Engineer: The target is a TetR C-terminal Firmicutes type domain-containing transcriptional regulator, with this sequence: MQNQSFVKNQSVENKLYEILKSLNDYFYENELGNFINRYFILPPEQFKEQLVQLCVESDKEIEKVLLKILSPEADKFISIDLIVASFFCHLDGMFLYMANYSREHYEKRLEEIWQVFWRGIQK

The starting binder is a nanobody, numbered sequentially along its chain: QVQLQESGGGLVQAGGSLRLSCAVSGISIEYNYLYWYRQAPGKQRELVAIILRYDVKYYADSAKGRFTISRDNTKNTVYLQMDNLKPEDTAVYYCNAKRNYDDYWGQGTQVTVSS

The predicted pose of the binder on its target:
């Protein structure tokens, strides 16, 4: 059933790609890269507590979405904990990358990161 | 060495409740995802619930509203509270941990729901 498996993988594949791309595009379009990089490296003390809380709540929501997409087919992928860890590392790396590069280089790197991520989570 | 041991199964009347426990050794449950699966005779094993970091939880449709997954990090133990049990919930229930590329399974605990 090659076509059925391919269609099903594309459905999960498309959902994950759209989440990654949409989150990165949102931050890029709103020029949030420098703000995010400052939070992860050296947050201003006056905002540190609020920024940490917002990050925790945002991460929870993203993780819930990933879980909902992956859980029905969890046996087809590496463990969800690795997928989540890799997803956030790639997302954070893109935030750093977009702060220093043109949109053209940003989009090229996003596609490169996506290819590694998608291939890497298959069993 | 990672080990999982389920307990708390048994015979219960329809509409009743059971609480399953999964004692885990060899890894911390706080930073790993823990799963409950079940397998009825002659059927494929199916996912029931997952618990993640920050107590984020997933439930299969068959479990939503009736089952609650939880954990006690100090005892390194995961629980599945099963309420309003139905005969179709009869199965062997398995605790599962996935760490990196490894799958760890317990022996399972039998849950039997009579009408």
């Amino acid at each position: 059933m090659q076509n059925q498996s391919f269609v099903k993988n594309q459905s999960v594949e498309n959902k994950l790609y759209e989440i990654l791309k949409s989150l990165n595009d949102y931050f890029y379009e709103n020029e949030l890269g420098n703000f995010i990089n400052r939070y992860f490296i050296l947050p201003p003390e006056q905002f540190k507590e609020q920024l940490v809380q917002l990050c925790v709540e945002s991460d929870k929501e993203i993780e819930k979405v990933l879980l909902k997409i992956l859980s029905p087919e969890a046996d087809k992928f590496i463990s969800i904990d690795l997928i989540v860890a890799s997803f956030f590392c790639h997302l954070d790396g893109m935030f750093l990358y977009m702060a220093n590069y043109s949109r053209e280089h940003y989009e090229k790197r996003l596609e490169e990161i996506w290819q590694v991520f998608w291939r890497g989570i298959q069993k | 060495q990672v080990q999982l041991q389920e307990s708390g199964g048994g015979l219960v009347q329809a509409g009743g409740s059971l609480r399953l426990s999964c004692a885990v050794s060899g890894i911390s449950i706080e930073y790993n995802y823990l799963y409950w699966y079940r397998q009825a005779p002659g059927k494929q094993r199916e996912l029931v619930a997952i618990i993640l970091r920050y107590d984020v939880k997933y439930y299969a449709d068959s479990a939503k509203g009736r089952f609650t997954i939880s954990r006690d990090n100090t005892k390194n133990t995961v629980y599945l509270q099963m309420d309003n049990l139905k005969p179709e919930d009869t199965a062997v229930y398995y605790c599962n941990a996935k760490r990196n590329y490894d799958d760890y399974w317990g022996q399972g605990t039998q849950v039997t729901v009579s009408s």

Analyst: All structures and binding outcomes here are computed predictions, not measurements.

Engineer: The first step is L52I+Y54H, in the binder's CDR2. L52 rests against target E63 and L67, and Y54 against target K60. How does it fare?

Analyst: It ranks lower, so the starting design remains the incumbent, the best so far. No reliable pose emerges, which leaves the cause unclear and neither mutation singled out.

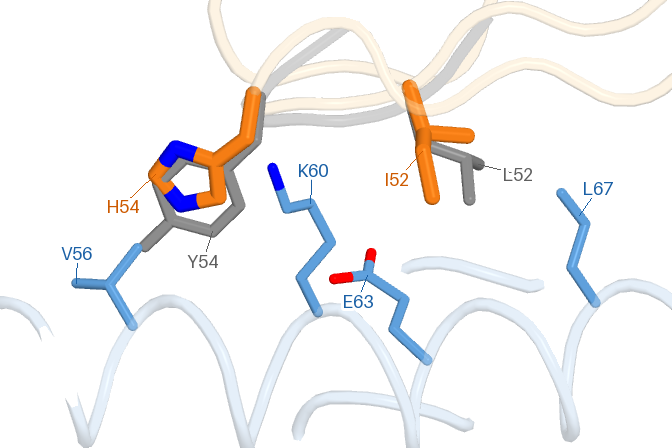
L52I+Y54H near target V56, K60, E63 and L67, with old side chains gray, new ones orange and target residues blue. Each close-up shows one of several predicted models, with close polar atoms joined by dashes; the text counts only contacts that most of the models share.

Engineer: What about K98S in CDR3, where the lysine lies against target S79?

Analyst: The calculation disfavors it. The variant cannot be placed with confidence, but serine may be too short to reach the target loop that lysine touches.

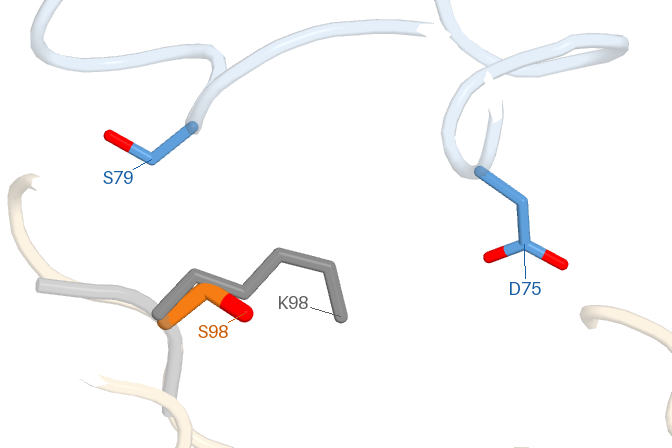
K98S beside target D75 and S79.

Engineer: Next is R53N+Y58W. In CDR2, R53 forms a salt bridge with target E63, and Y58 covers target L67 and S71.

Analyst: This ranks lower, with no dependable pose. Asparagine cannot supply arginine's positive charge, a plausible cost, though the two mutations are not separated.

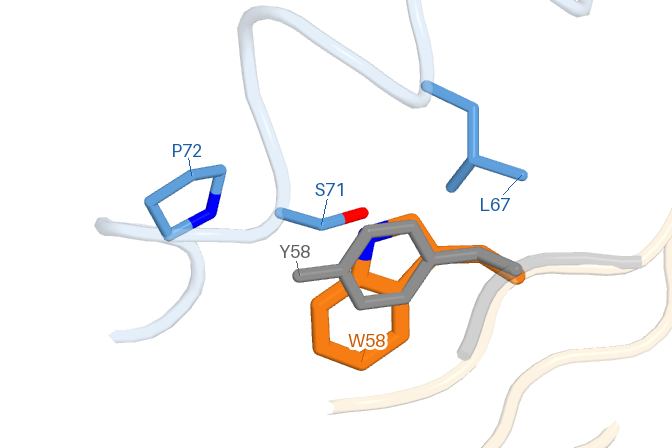
Y58W with target L67, S71 and P72.

Engineer: And Y33P in CDR1? The tyrosine hydrogen-bonds to target E63 and leans on I80 and D81.

Analyst: It is favored and becomes the incumbent. Proline retains only the D81 contact. Elsewhere, binder K98 gains a salt bridge to target D75, while binder N100 loses its backbone hydrogen bond to target S79. That trade does not clearly explain the gain.

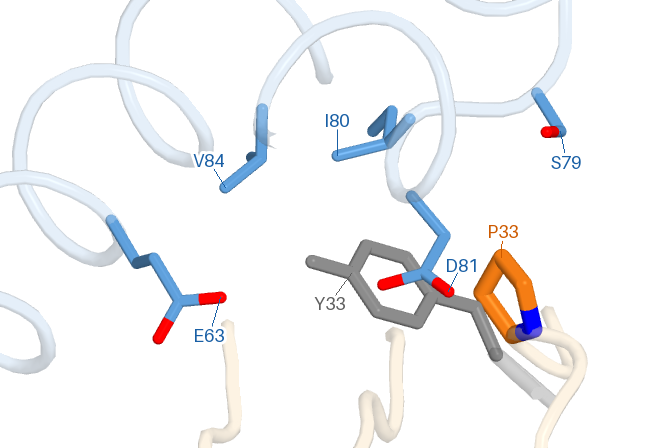
Y33P among target E63, S79, I80, D81 and V84.

Engineer: On top of that comes L52A+Y58W. Binder L52 now only grazes target E63, I80 and D81, while Y58 still meets target L67 and S71.

Analyst: The modelled interaction gets stronger, and both mutations carry forward. W58 keeps the tyrosine's partners, and A52 touches the target only lightly. Binder P33 adds contacts with target S79 and I80, and binder Y54 reaches the target's V56. A smaller residue at 52 may let the loops settle closer, or the broader ring may cover the target leucine better.

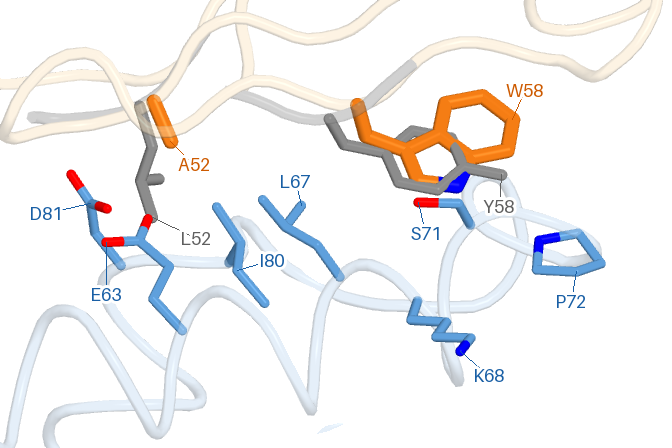
L52A+Y58W with target E63, L67, S71, I80 and D81.

Engineer: What does Y31P+P33Y do? Binder Y31 just brushes target D81, and P33 sits against target S79, I80 and D81.

Analyst: It ranks higher, making the incumbent Y31P+L52A+Y58W relative to the start. The restored Y33 hydrogen-bonds to target E63 and contacts I80 and D81, while P31 has no lasting partner. Binder R53 also engages E63, through packing, a salt bridge and a backbone hydrogen bond. Binder Y37 loses its hydrogen bond to target D75, but binder K98 no longer sits near the like-charged target K123. The bonding around E63 may drive the gain. Since proline beat tyrosine at 33 earlier, the preference there probably depends on neighboring residues.

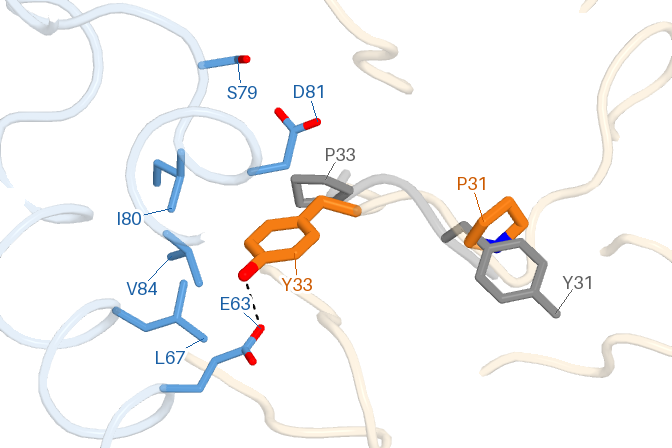
Y31P+P33Y near target E63, S79, I80 and D81.

Engineer: Now Y33W+I50Q. Binder Y33 has those contacts with target E63, I80 and D81, and I50 presses on target L67.

Analyst: The calculation strongly disfavors the pair and gives no trustworthy pose. Tryptophan lacks tyrosine's hydroxyl, and glutamine would put a polar amide against a leucine. Either could be responsible.

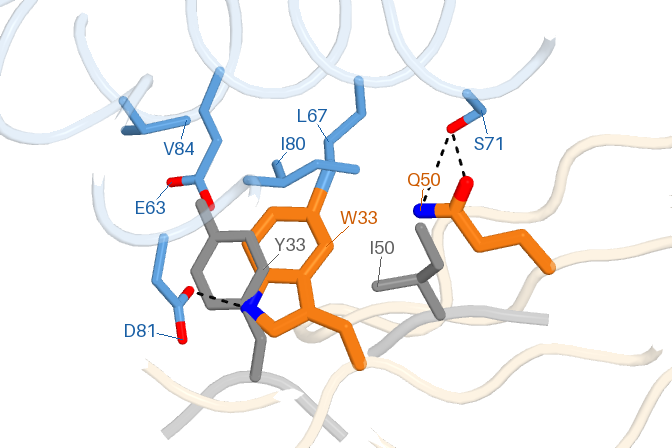
Y33W+I50Q with target E63, L67, I80 and D81.

Engineer: How about Y35F? That CDR1 tyrosine makes only glancing contact with target I80 and D81.

Analyst: It ranks lower. Phenylalanine grazes I80 alone, and binder R53 loses its backbone hydrogen bond to target E63. Only a hydroxyl has been removed, so that group may help position the binder indirectly.

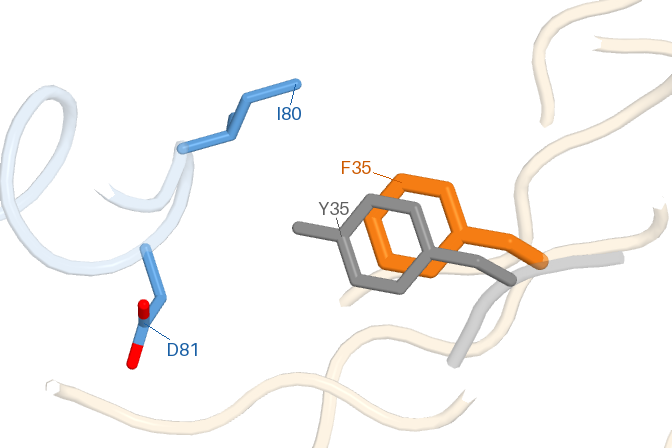
Y35F next to target I80 and D81.

Engineer: Y33P+R53L changes two binder residues that bond to target E63, with Y33 also touching target I80 and D81. What happens?

Analyst: The modelled interaction gets weaker. Proline still meets I80 and D81, but leucine hardly reaches E63. The binder shifts, its Y35 hydrogen-bonding to the backbone of target I80 and its Y37 to target D75, while contacts with target P72 and L82 disappear. The new bonds apparently cannot make up for these losses and those at E63.

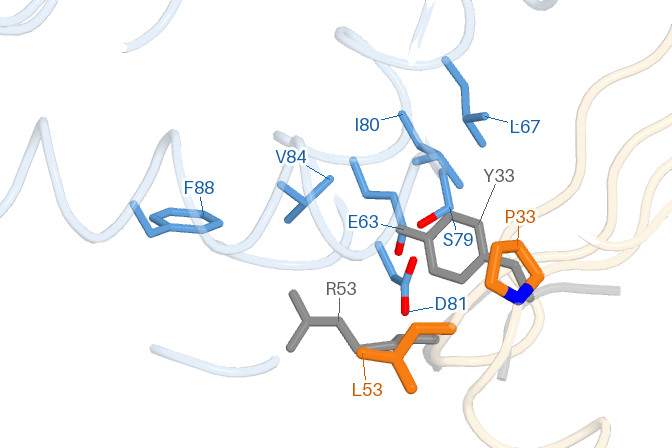
Y33P+R53L among target E63, I80, D81, V84 and F88.

Engineer: Then V56D+W58D. The binder's V56 lies against target K60, K64 and L67, and W58 against target L67, S71 and P72.

Analyst: That ranks far lower. D58 forms a salt bridge with target K68 and a hydrogen bond to S71, yet D56 retains only target K64, and neither aspartate packs against L67. Binder R53 also loses part of its contact with target E63. Despite the lysines nearby, this helix seems to reward nonpolar coverage more than added charge pairing.

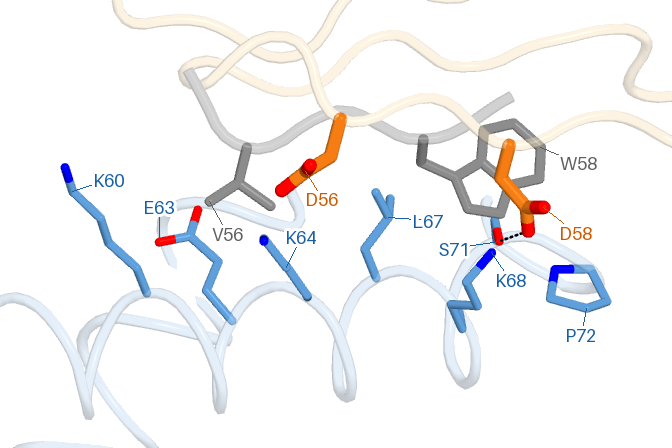
V56D+W58D along target K60, K64, L67, K68, S71 and P72.

Engineer: What of Y33S+K98E? Binder Y33 spans target E63, I80 and D81, and K98 touches target S79.

Analyst: It is heavily disfavored, and the pose is too uncertain to read. Serine gives up the ring's reach, and glutamate reverses a charge near an acidic stretch of the target, so both are possible causes.

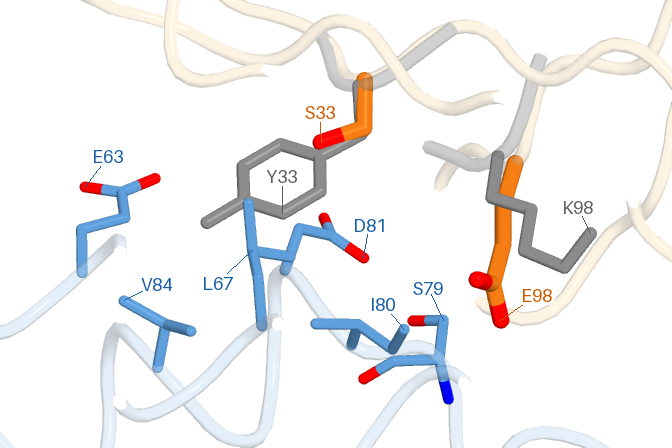
Y33S+K98E laid onto the earlier design's pose, with target E63, S79, I80 and D81.

Engineer: In CDR3 there is N100G+D103S. N100 skims target S79, D81 and L82, and D103 has no consistent contact.

Analyst: The calculation favors it, and both mutations join the incumbent. G100 makes a backbone hydrogen bond to target S79, as N100 does in the starting design, while S103 finds no steady partner. Glycine's flexibility may let the loop recover that bond, though removing the negative charge at 103 could also contribute.

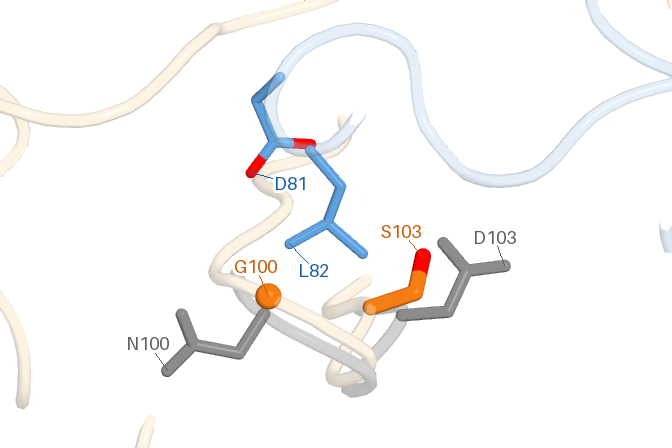
N100G+D103S with target D81 and L82.

Engineer: And A52D? The alanine lightly touches target E63 and L67.

Analyst: The modelled interaction gets much weaker. Aspartate presses against both, placing its negative charge beside that of E63, and binder R53 loses its backbone hydrogen bond to that glutamate. With only one mutation involved, charge repulsion is a likely explanation.

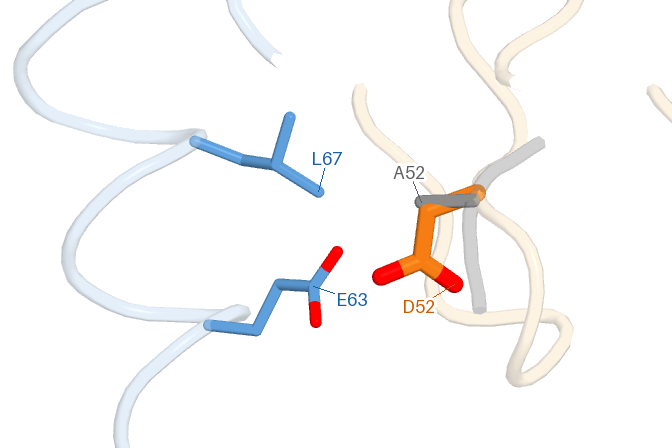
A52D beside target E63 and L67.

Engineer: Next, Y33I+Y54V. Binder Y33 still contacts target E63, I80 and D81, and Y54 lies across the target's V56, D59 and K60.

Analyst: This ranks much lower. Isoleucine preserves the packing with I80 and D81 but cannot hydrogen-bond to E63, and valine merely brushes K60. The backbone bond between binder R53 and target E63 goes too. Lost bonding and lost aromatic surface may both matter.

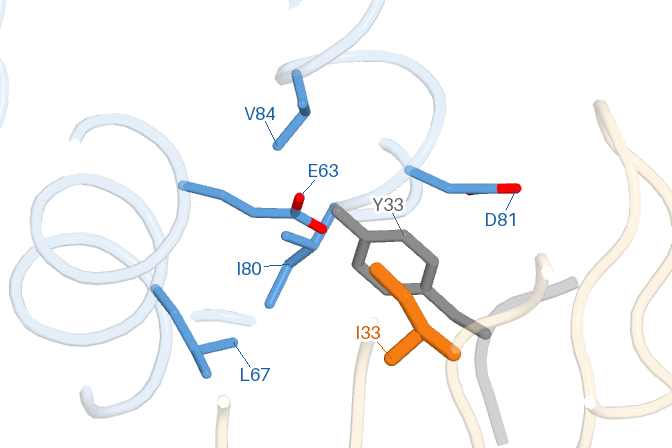
Y33I among target E63, L67, I80, D81 and V84.

Engineer: How does R53P+R99K compare? Binder R53 has its salt bridge, backbone bond and packing with target E63, while R99 scarcely meets target D81.

Analyst: It is strongly disfavored. Proline only grazes E63, K99 has no stable contact, and binder Y54 loses target D59. Proline has neither a positive charge nor a backbone NH, which makes position 53 the likelier cause, although it is not isolated.

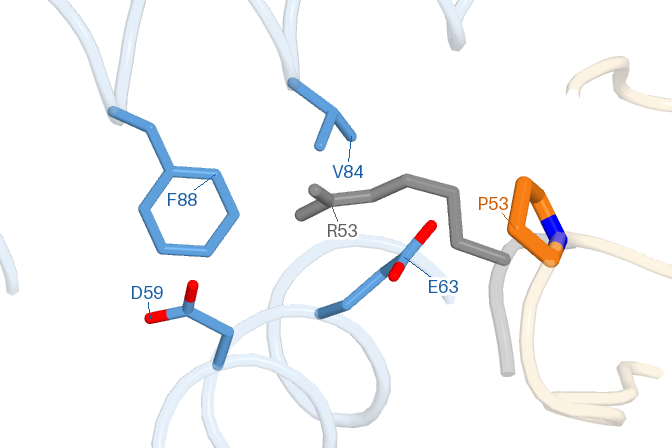
R53P with target D59, E63, V84 and F88.

Engineer: Consider Y33D+I50L, with binder Y33 on target E63, I80 and D81, and I50 on target L67.

Analyst: The modelled interaction becomes far weaker. In a shifted pose, D33 hydrogen-bonds to the backbone of target I80 and D81, and L50 touches target L67 and S71. However, target E63 loses its bond from position 33 and its backbone bond with binder R53, and binder Y54 leaves the target's V56 and D59. The new contacts seem to come at the expense of more useful ones.

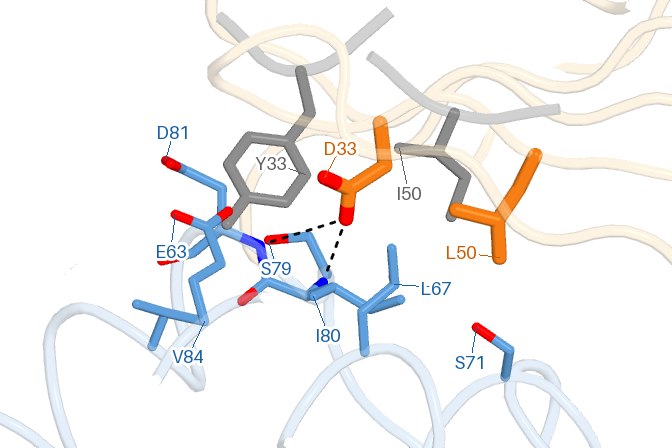
Y33D+I50L near target E63, L67, S71, I80 and D81.

Engineer: What about K57R? That CDR2 lysine has no regular contact with the target.

Analyst: The ranking is essentially unchanged, so the incumbent keeps its lysine. Arginine finds no partner either, as might be expected for a swap that preserves charge outside the contact surface.

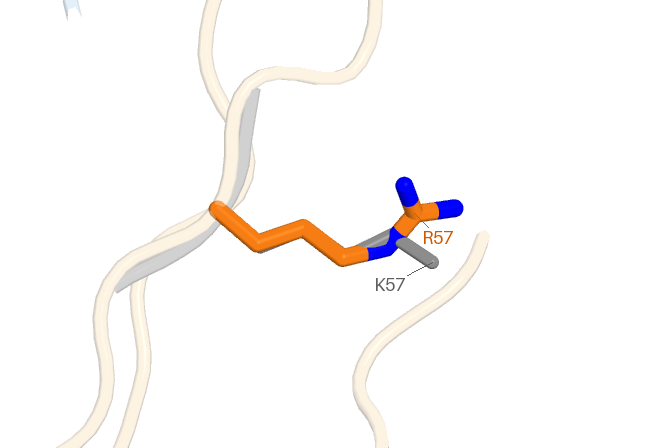
K57R, with no target residue close enough to be drawn.

Engineer: Which design comes out best overall?

Analyst: Y31P+L52A+Y58W+N100G+D103S, which ranks far higher than the start, with moderate confidence in its predicted interface. Its sequence is: QVQLQESGGGLVQAGGSLRLSCAVSGISIEPNYLYWYRQAPGKQRELVAIIARYDVKWYADSAKGRFTISRDNTKNTVYLQMDNLKPEDTAVYYCNAKRGYDSYWGQGTQVTVSS

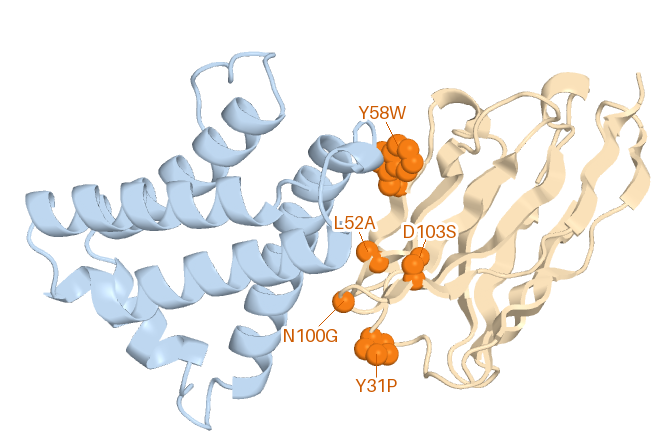
The whole final complex, with the target pale blue, the binder pale orange and side chains that differ from the start as orange spheres.

Engineer: So what does this target want from a binder?

Analyst: The predictions favor polar partners for target E63: a hydrogen-bonding tyrosine at binder position 33, which also covers target I80 and D81, and a salt-bridging arginine at 53. Proline at 33 is favored in the starting background, so that choice depends on context. Every replacement of R53 ranks lower, though always alongside another mutation.

Along the target helix, they favor nonpolar and aromatic surface. Binder I50, V56 and W58 gather around target L67, and binder Y54 covers the target's V56, D59 and K60, with a small, neutral residue at 52. In CDR3, K98 and a flexible G100 meet target S79, and Y101 rests on target L82. The retained mutations all arrive in pairs, so their individual worth is uncertain.

The predictions argue against a negative charge at 52, beside target E63, and against removing the hydroxyl of binder Y35 or shortening K98 to serine. They also disfavor trading the packing at binder positions 56 and 58 for aspartates, even when a new salt bridge results.